A lone phenylalanine sits on a strand at this binding site on MraZ, the division/cell wall cluster transcriptional repressor from Alphaproteobacteria. The site also takes in aspartate-rich loops and a helix bearing valine and lysines. The binder is a helical minibinder of 83 residues.

Target sequence: MDFGGYSGQAFSLLGDKDRFVLPPAFRKAVKESSGSRILCLTKHDRWNCLTGFGLSRRADFEKQLDREEEMAYKFGREFDRETRSSQLNGFREVGFDESGRFNMPDYLREIANLDDGLYFHGGGSFFTIWNPAELDCMGDDWAAAKAACHALVAEAKAKKK

Starting binder: PSDEEIEDGIEEAIILNSEFAQAIARGKIREARQLLREIRRLLRWLRRNAGPQFNSAIRRIARRVRRHIRKFRALIRRRRAQQ

This is the structural model for those sequences.
């Protein structure tokens, strides 16, 4: 399966029946990747956010493990491939409906400190899901993403007037 | 107020709470304080006017706001300690 990856930015609110909404652009990309309405979610390795992706990303995990193992060897570090593979494949699958609604697993909300307003950020082979406040704690490399998130929150406020 | 007005109020509270959290993270104490006043006013209105079908949603946003208030108080304490 060959899709163009995840791009764009969106801000989404907790909706009816405690369900979040996967924004339209990401909804289409995930459906193309998964072949169905299945969203894969896990905690990002380093950042206080979630990663989101469709099932086709699983095909790339072996290549990612190869690259990580090569880098570990290059710098004289041990690499526990089995543990790392368990981490990459430890994502949660959640279904979303035609409107993009899905239930966020409670433990993922907790470990990524998610609130009821979520910022979605396209990252190429996956996208990230943020509490806007956690994104604001990121360094200057994230300046454009922080500005986009702030603008989208402000736009959501303006539309309520 | 109609159910639609209550739903809009809940959504506005979520948005304001996101702004509140952003202001806290950026260290914007005056902005955070103003946002908190707006949130408290809105929550009072919601509690007074919403039917029981909204109790769960209102409790949820109030809980999220209380979490941010604790962070805001910690920010204020840190600023006072630097003076």
């Amino acid at each position: 399966m060959d899709f163009g990856g995840y791009s764009g930015q969106a801000f989404s609110l907790l909706g009816d029946k405690d369900r979040f909404v996967l924004p339209p652009a990401f909804r289409k990309a995930v459906k193309e990747s998964s072949g169905s309405r299945i969203l894969c979610l896990t905690k990002h390795d380093r950042w206080n956010c979630l990663t989101g992706f469709g099932l086709s990303r699983r095909a790339d995990f072996e290549k990612q493990l190869d690259r990580e193992e090569e880098m570990a060897y290059k710098f004289g570090r041990e690499f526990d491939r089995e543990t790392r593979s368990s981490q990459l494949n430890g994502f949660r699958e959640v279904g979303f409906d035609e409107s993009g609604r899905f239930n966020m697993p409670d433990y993922l909300r907790e470990i990524a400190n998610l609130d009821d307003g979520l910022y979605f950020h396209g990252g190429g082979s996956f996208f990230t899901i943020w509490n806007p406040a956690e994104l604001d704690c990121m360094g200057d490399d994230w300046a454009a993403a922080k500005a986009a998130c702030h603008a989208l929150v402000a736009e959501a406020k303006a539309k309520k007037k | 107020p109609s159910d639609e007005e209550i739903e809009d109020g809940i959504e506005e509270a979520i948005i304001l709470n996101s702004e509140f959290a952003q202001a806290i993270a950026r260290g914007k104490i005056r902005e955070a304080r103003q946002l908190l006043r707006e949130i408290r006013r809105l929550l009072r209105w919601l509690r007074r006017n919403a039917g029981p079908q909204f109790n769960s949603a209102i409790r949820r946003i109030a809980r999220r706001v209380r979490r941010h208030i604790r962070k805001f108080r910690a920010l204020i304490r840190r600023r006072r300690a630097q003076q």

Every structure and binding effect here, however plausible, is computed rather than measured. Each step makes one mutation in the reference, meaning the best design so far. The first reference is the starting binder, which has no reliable placement on the target.

Step 1. What does R26F do in the binder's first helix?

Prediction: It is predicted to weaken binding. Neither the arginine nor the phenylalanine version docks convincingly, so contacts cannot explain the difference. The starting binder remains the reference.

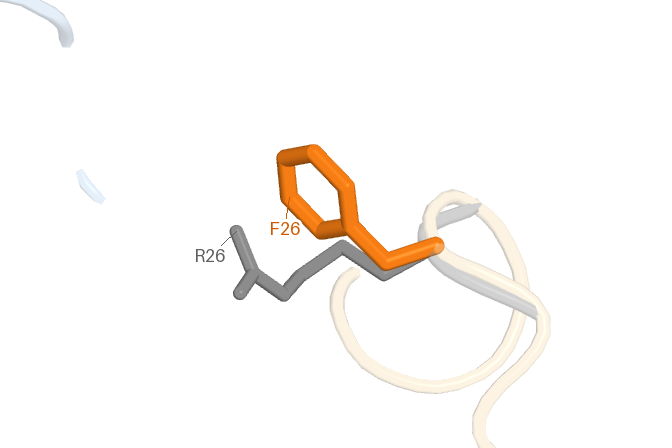
R26F, with the old side chain in gray overlaid on the new in orange; target residues, blue in other close-ups, are too distant to appear. In every panel, a dashed line is a polar contact in that particular model; some don't hold up in repeat predictions, and the text doesn't count them.

Step 2. How does E19L, also in helix 1, fare?

Prediction: This mutation is predicted to strengthen binding, and it is carried forward. The binder now takes a definite pose, with L19 resting against target V153 and K157. Leucine probably suits the nonpolar surface formed by the valine and the lysine's hydrocarbon stem better than a charged glutamate does.

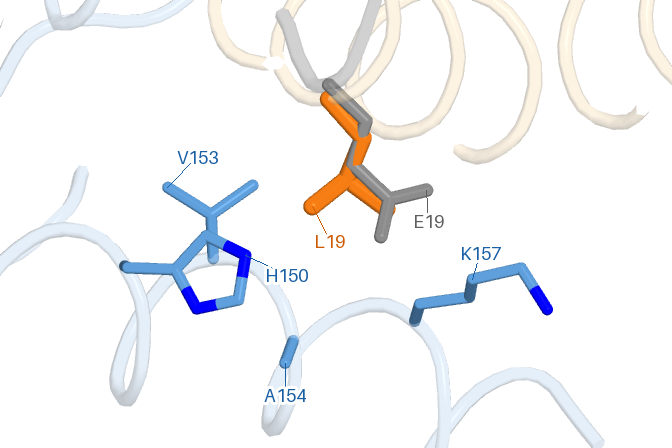
E19L with target H150, V153, A154 and K157.

Step 3. What happens with R60W in helix 3?

Prediction: Binding is predicted to weaken greatly, so R60 stays. The arginine lies against target L14, whereas the tryptophan variant has no dependable pose. A bulky, neutral ring may be a poor match for the nearby target acids D18 and D116.

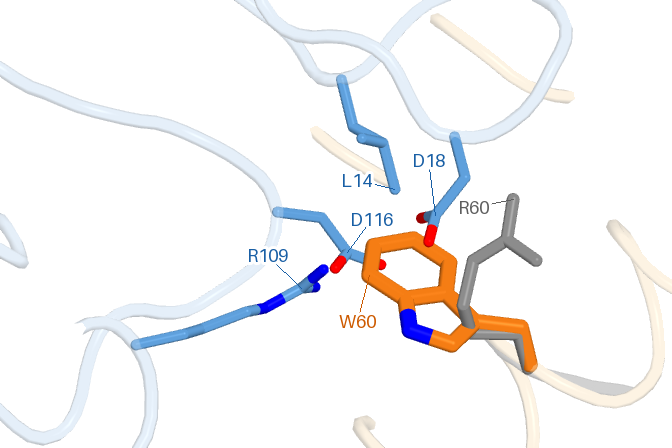
R60W overlaid on the reference pose, with target L14, D18, R109 and D116.

Step 4. What follows from R26H in helix 1?

Prediction: It is predicted to weaken binding sharply and is set aside. In the reference, R26 meets target H150 and forms a salt bridge with D136. With histidine, the docking becomes uncertain, plausibly because a shorter, mostly neutral side chain cannot replace that charge pair.

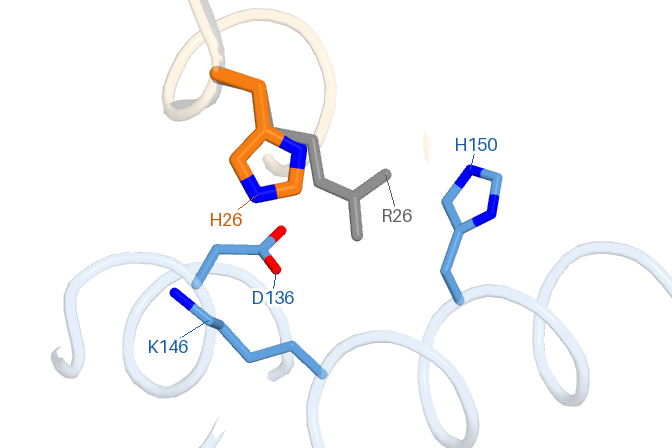
R26H overlaid on the reference pose, with target D136, K146 and H150.

Step 5. Does E12D in helix 1 make a difference?

Prediction: The swap is predicted to weaken binding, and E12 is kept. The glutamate only grazes target K160, yet the aspartate variant loses its clear placement. Since the charge is unchanged, shorter reach or aspartate's lower helix propensity may be responsible.

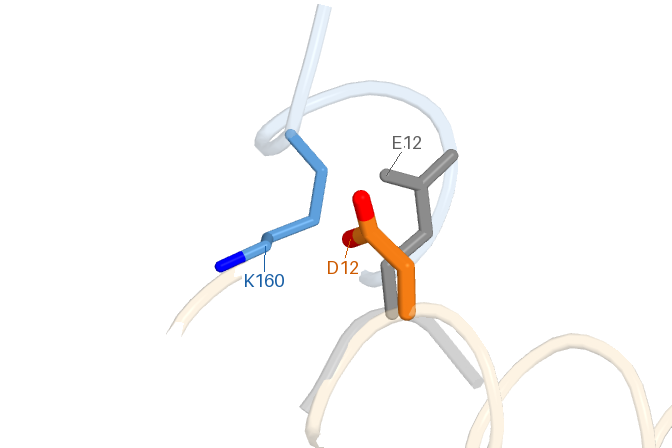
E12D with target K160.

Step 6. What about A25L in helix 1?

Prediction: Leucine here is predicted to weaken binding greatly, so alanine remains. A25 lightly touches target A133 and D136, and the variant cannot be placed reliably. There may be too little room for a larger side chain against this target helix.

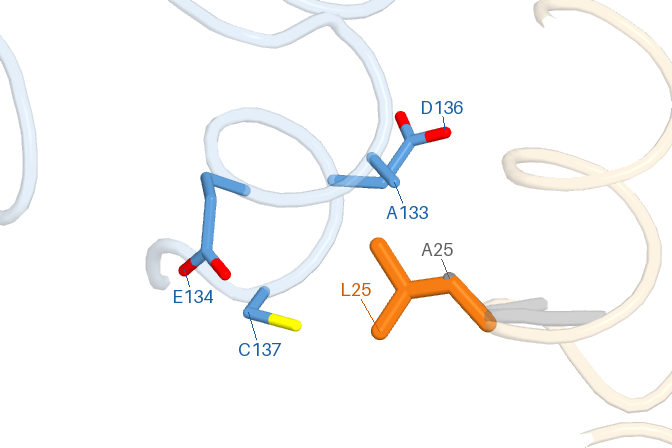
A25L overlaid on the reference pose, with target A133, E134, D136 and C137.

Step 7. How does the binder respond to R64Q in helix 3?

Prediction: Binding is predicted to strengthen greatly, making E19L/R64Q the reference. R64 forms salt bridges with target D115 and D116 but sits near the positive target R109. Q64 lies against D115 and hydrogen bonds to D116, including its backbone, while binder R60 leaves target L14. Glutamine likely keeps a polar hold on the loop without the repulsion, a reminder to judge a salt bridge together with its neighbours.

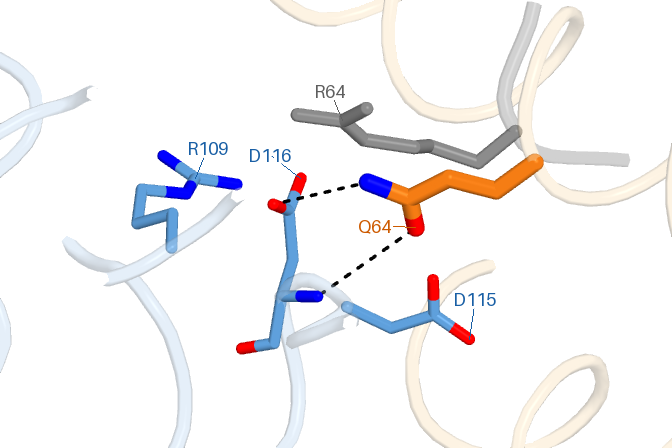
R64Q with target R109, D115 and D116.

Step 8. What is the effect of A21G in helix 1?

Prediction: It is predicted to strengthen binding, and the reference becomes E19L/A21G/R64Q. Both residues only brush target A133. Elsewhere, binder K71 gains a salt bridge with target E134, and binder H68 loses a hydrogen bond to target D115. Glycine usually destabilizes helices, but removing the methyl group may let this binder settle a little differently.

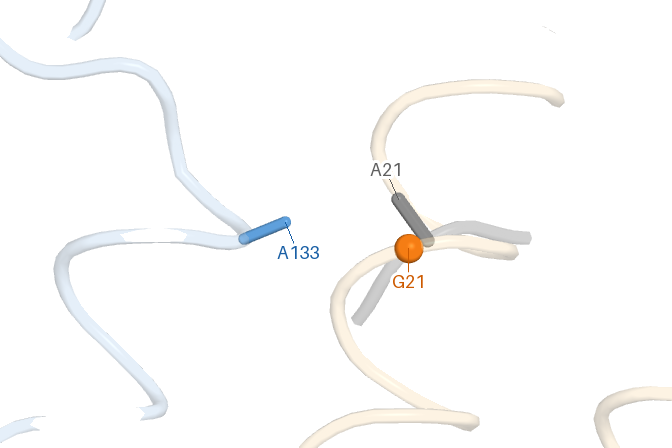
A21G with target A133.

Step 9. Where does L19D in helix 1 lead?

Prediction: Aspartate is predicted to weaken binding severely and is not kept. The leucine's packing against target V153 and K157 gives way to an uncertain pose. Covering valine with a charged group probably costs more than pairing with the lysine could repay.

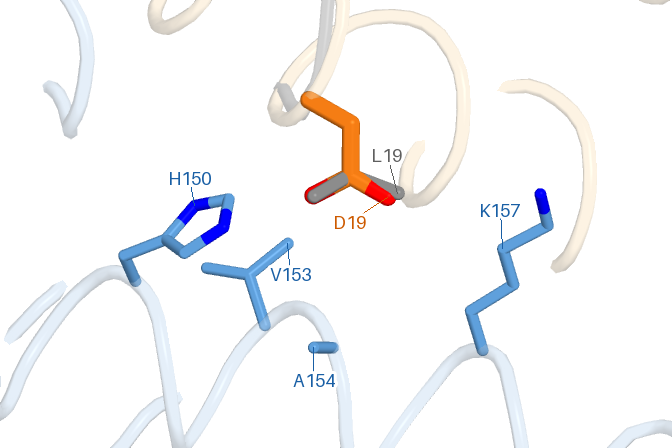
L19D overlaid on the reference pose, with target H150, V153, A154 and K157.

Step 10. What does S18I change in helix 1?

Prediction: Binding is predicted to weaken, so serine stays. S18 skims target F11, G117, P132 and V153, and isoleucine presses against them all. Some contacts appear elsewhere, but binder I14 loses its packing on target L13, as does binder L16 on target K157. The added bulk may shift the helix, so filling a space need not help.

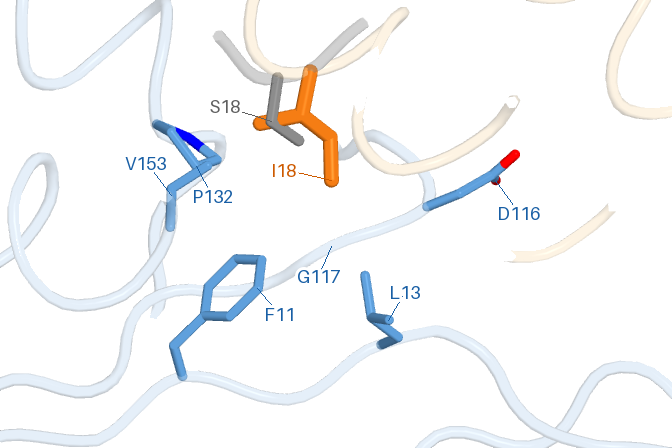
S18I with target F11, L13, D116, G117, P132 and V153.

Step 11. How does L19R in helix 1 compare?

Prediction: It is predicted to weaken binding greatly, leaving L19 in place. Without leucine against target V153 and K157, no clear pose emerges. Glutamate, aspartate and arginine all trail leucine, which suggests that this patch prefers a hydrophobic partner to either charge.

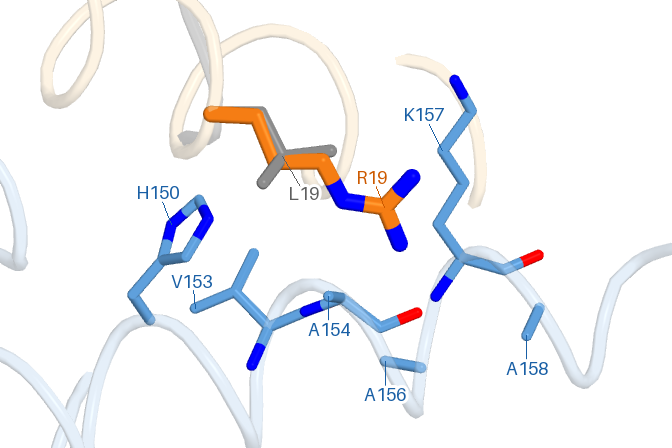
L19R overlaid on the reference pose, with target residues including H150, V153 and K157.

Step 12. Does E11D in helix 1 matter?

Prediction: Binding is predicted to stay about the same, and the reference keeps E11. Either acid lies against target L13 and K160 and forms a salt bridge with that lysine. The shorter side chain apparently reaches far enough.

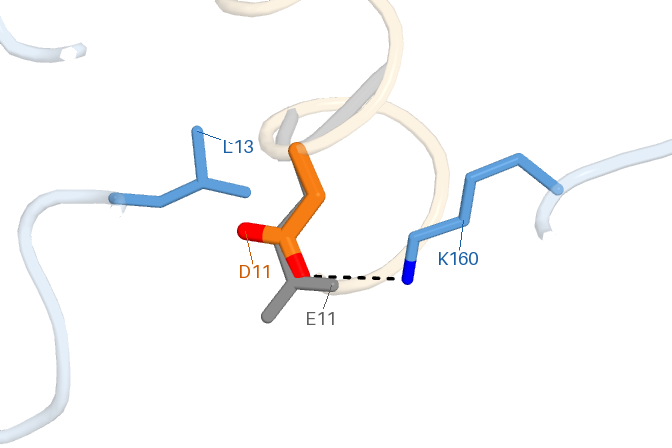
E11D with target L13 and K160.

Step 13. What comes of I14G in helix 1?

Prediction: This mutation is predicted to weaken binding sharply and is dropped. I14 nestles against target L13 and D116, while the glycine variant lacks a settled position. Removing the side chain likely sacrifices hydrophobic packing and may also loosen the helix.

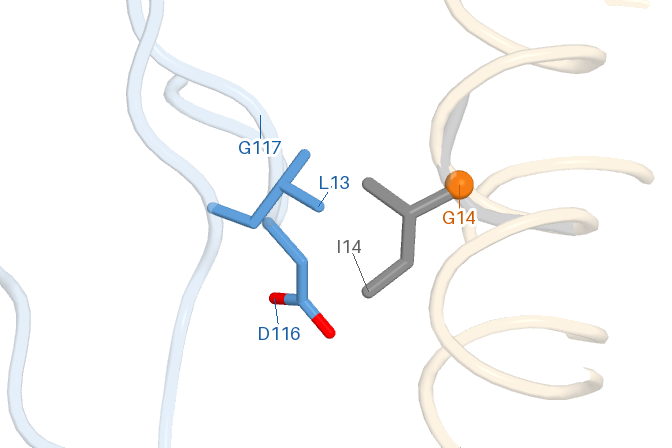
I14G overlaid on the reference pose, with target L13, D116 and G117.

Step 14. And I15L, next along the helix?

Prediction: The isomer is predicted to weaken binding, so I15 remains. Isoleucine contacts target L13, A156, K157 and K160; leucine keeps these and adds F11. Meanwhile, target K157 trades its salt bridge with binder E38 for one with binder E12. That rearrangement may be unfavorable, though the contacts give no clear cause.

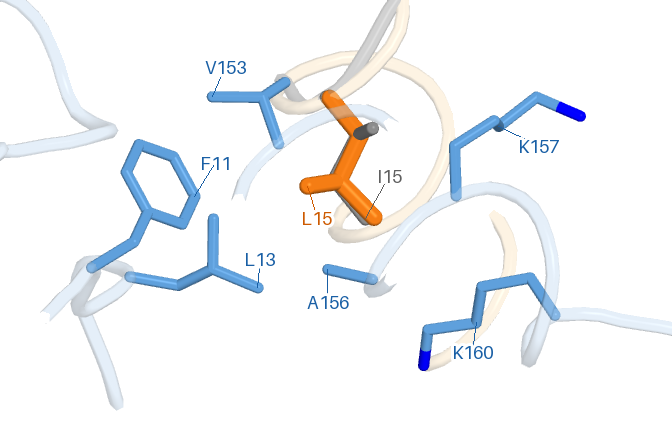
I15L with target F11, L13, V153, A156, K157 and K160.

Step 15. What does E31L do in helix 2?

Prediction: Binding is predicted to weaken greatly, and the reference is unchanged. E31 makes only glancing contact with target H150, yet the leucine variant has no trustworthy pose. So faint a contact does not explain so large an effect.

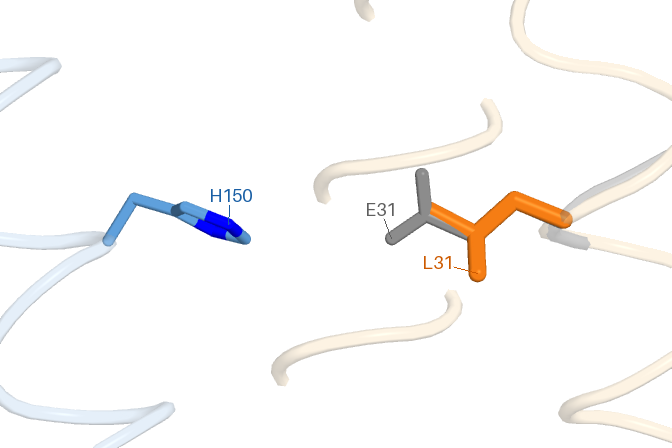
E31L overlaid on the reference pose, with target H150.

Step 16. How about E31K at the same position?

Prediction: Lysine, too, is predicted to weaken binding greatly, so E31 is retained. The light touch on target H150 goes, and K31 finds no lasting partner. Both substitutions remove a negative charge, which might help stabilize this arginine-rich part of the binder itself.

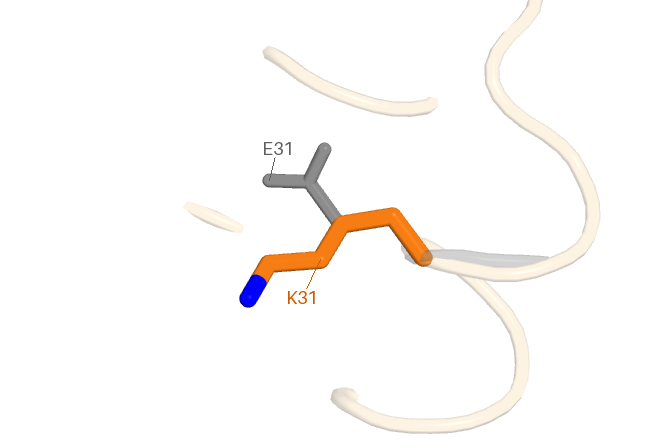
E31K, with the old binder overlaid on the new pose and no target residue near enough to draw.

Step 17. What results from E12Q in helix 1?

Prediction: Predicted binding is essentially unchanged, and E12 stays. In the current reference, the glutamate forms a salt bridge with target K161; glutamine instead leans on target K160. Taken with E12D, this suggests that length or helix preference matters more here than charge.

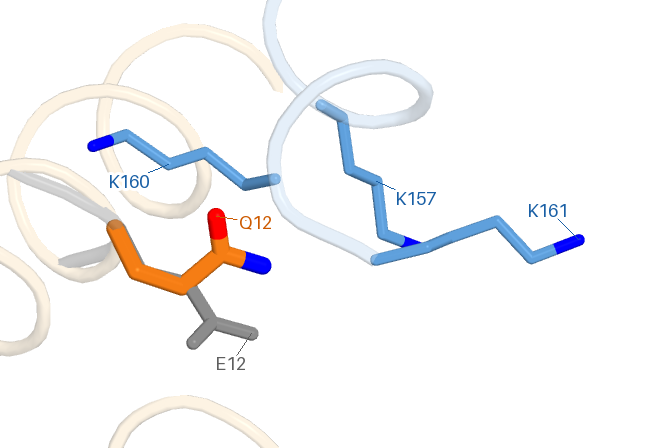
E12Q with target K157, K160 and K161.

Step 18. How does S18Q in helix 1 turn out?

Prediction: It is predicted to weaken binding severely and is not adopted. Glutamine packs against target G117 and P132 but lacks serine's light contacts with F11 and V153. Binder R26 also loses its packing on target H150, and binder Q64 its hydrogen bond to the target D116 backbone. As with isoleucine, a larger residue seems to disturb the surrounding fit.

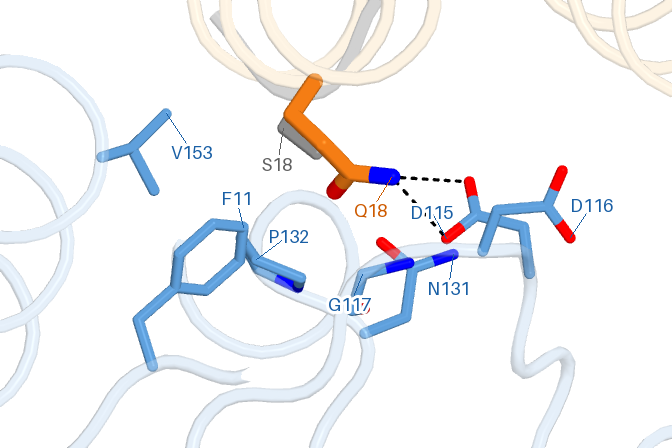
S18Q with target residues including F11, D116, G117, P132 and V153.

The best design overall is E19L/A21G/R64Q, which has a well-defined modelled interface and is predicted to bind far more strongly than the start.

Final binder: PSDEEIEDGIEEAIILNSLFGQAIARGKIREARQLLREIRRLLRWLRRNAGPQFNSAIRRIARQVRRHIRKFRALIRRRRAQQ

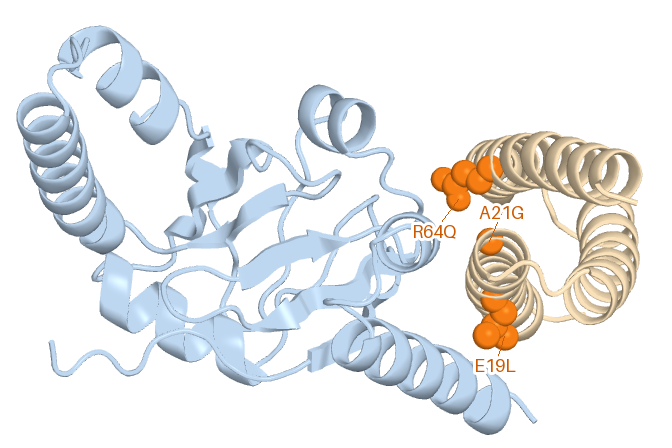
The final complex, with the target pale blue, the binder pale orange and the E19L/A21G/R64Q positions as orange spheres.

For this target, the predictions favor a hydrophobic stripe on binder helix 1, where I14, I15, L16 and L19 together cover target L13, V153, A156 and the stems of K157 and K160. Acids border it: binder D8 and E11 pair with target K160, E12 with K161, and E38 with K157, although position 11 tolerates aspartate and position 12 glutamine. Farther along, binder Q22 hydrogen bonds to target H150, and R26 pairs with target D136. On helix 3, they favor neutral glutamine at 64, near target R109, while binder R60, R67 and K71 meet target acids.

The predictions also favor small residues at binder positions 18, 21 and 25, and glutamate at 31. They count against charge at 19, bulk at 18 or 25, glycine at 14, leucine at 15, aspartate at 12, and aromatic rings in place of the arginines at 26 and 60.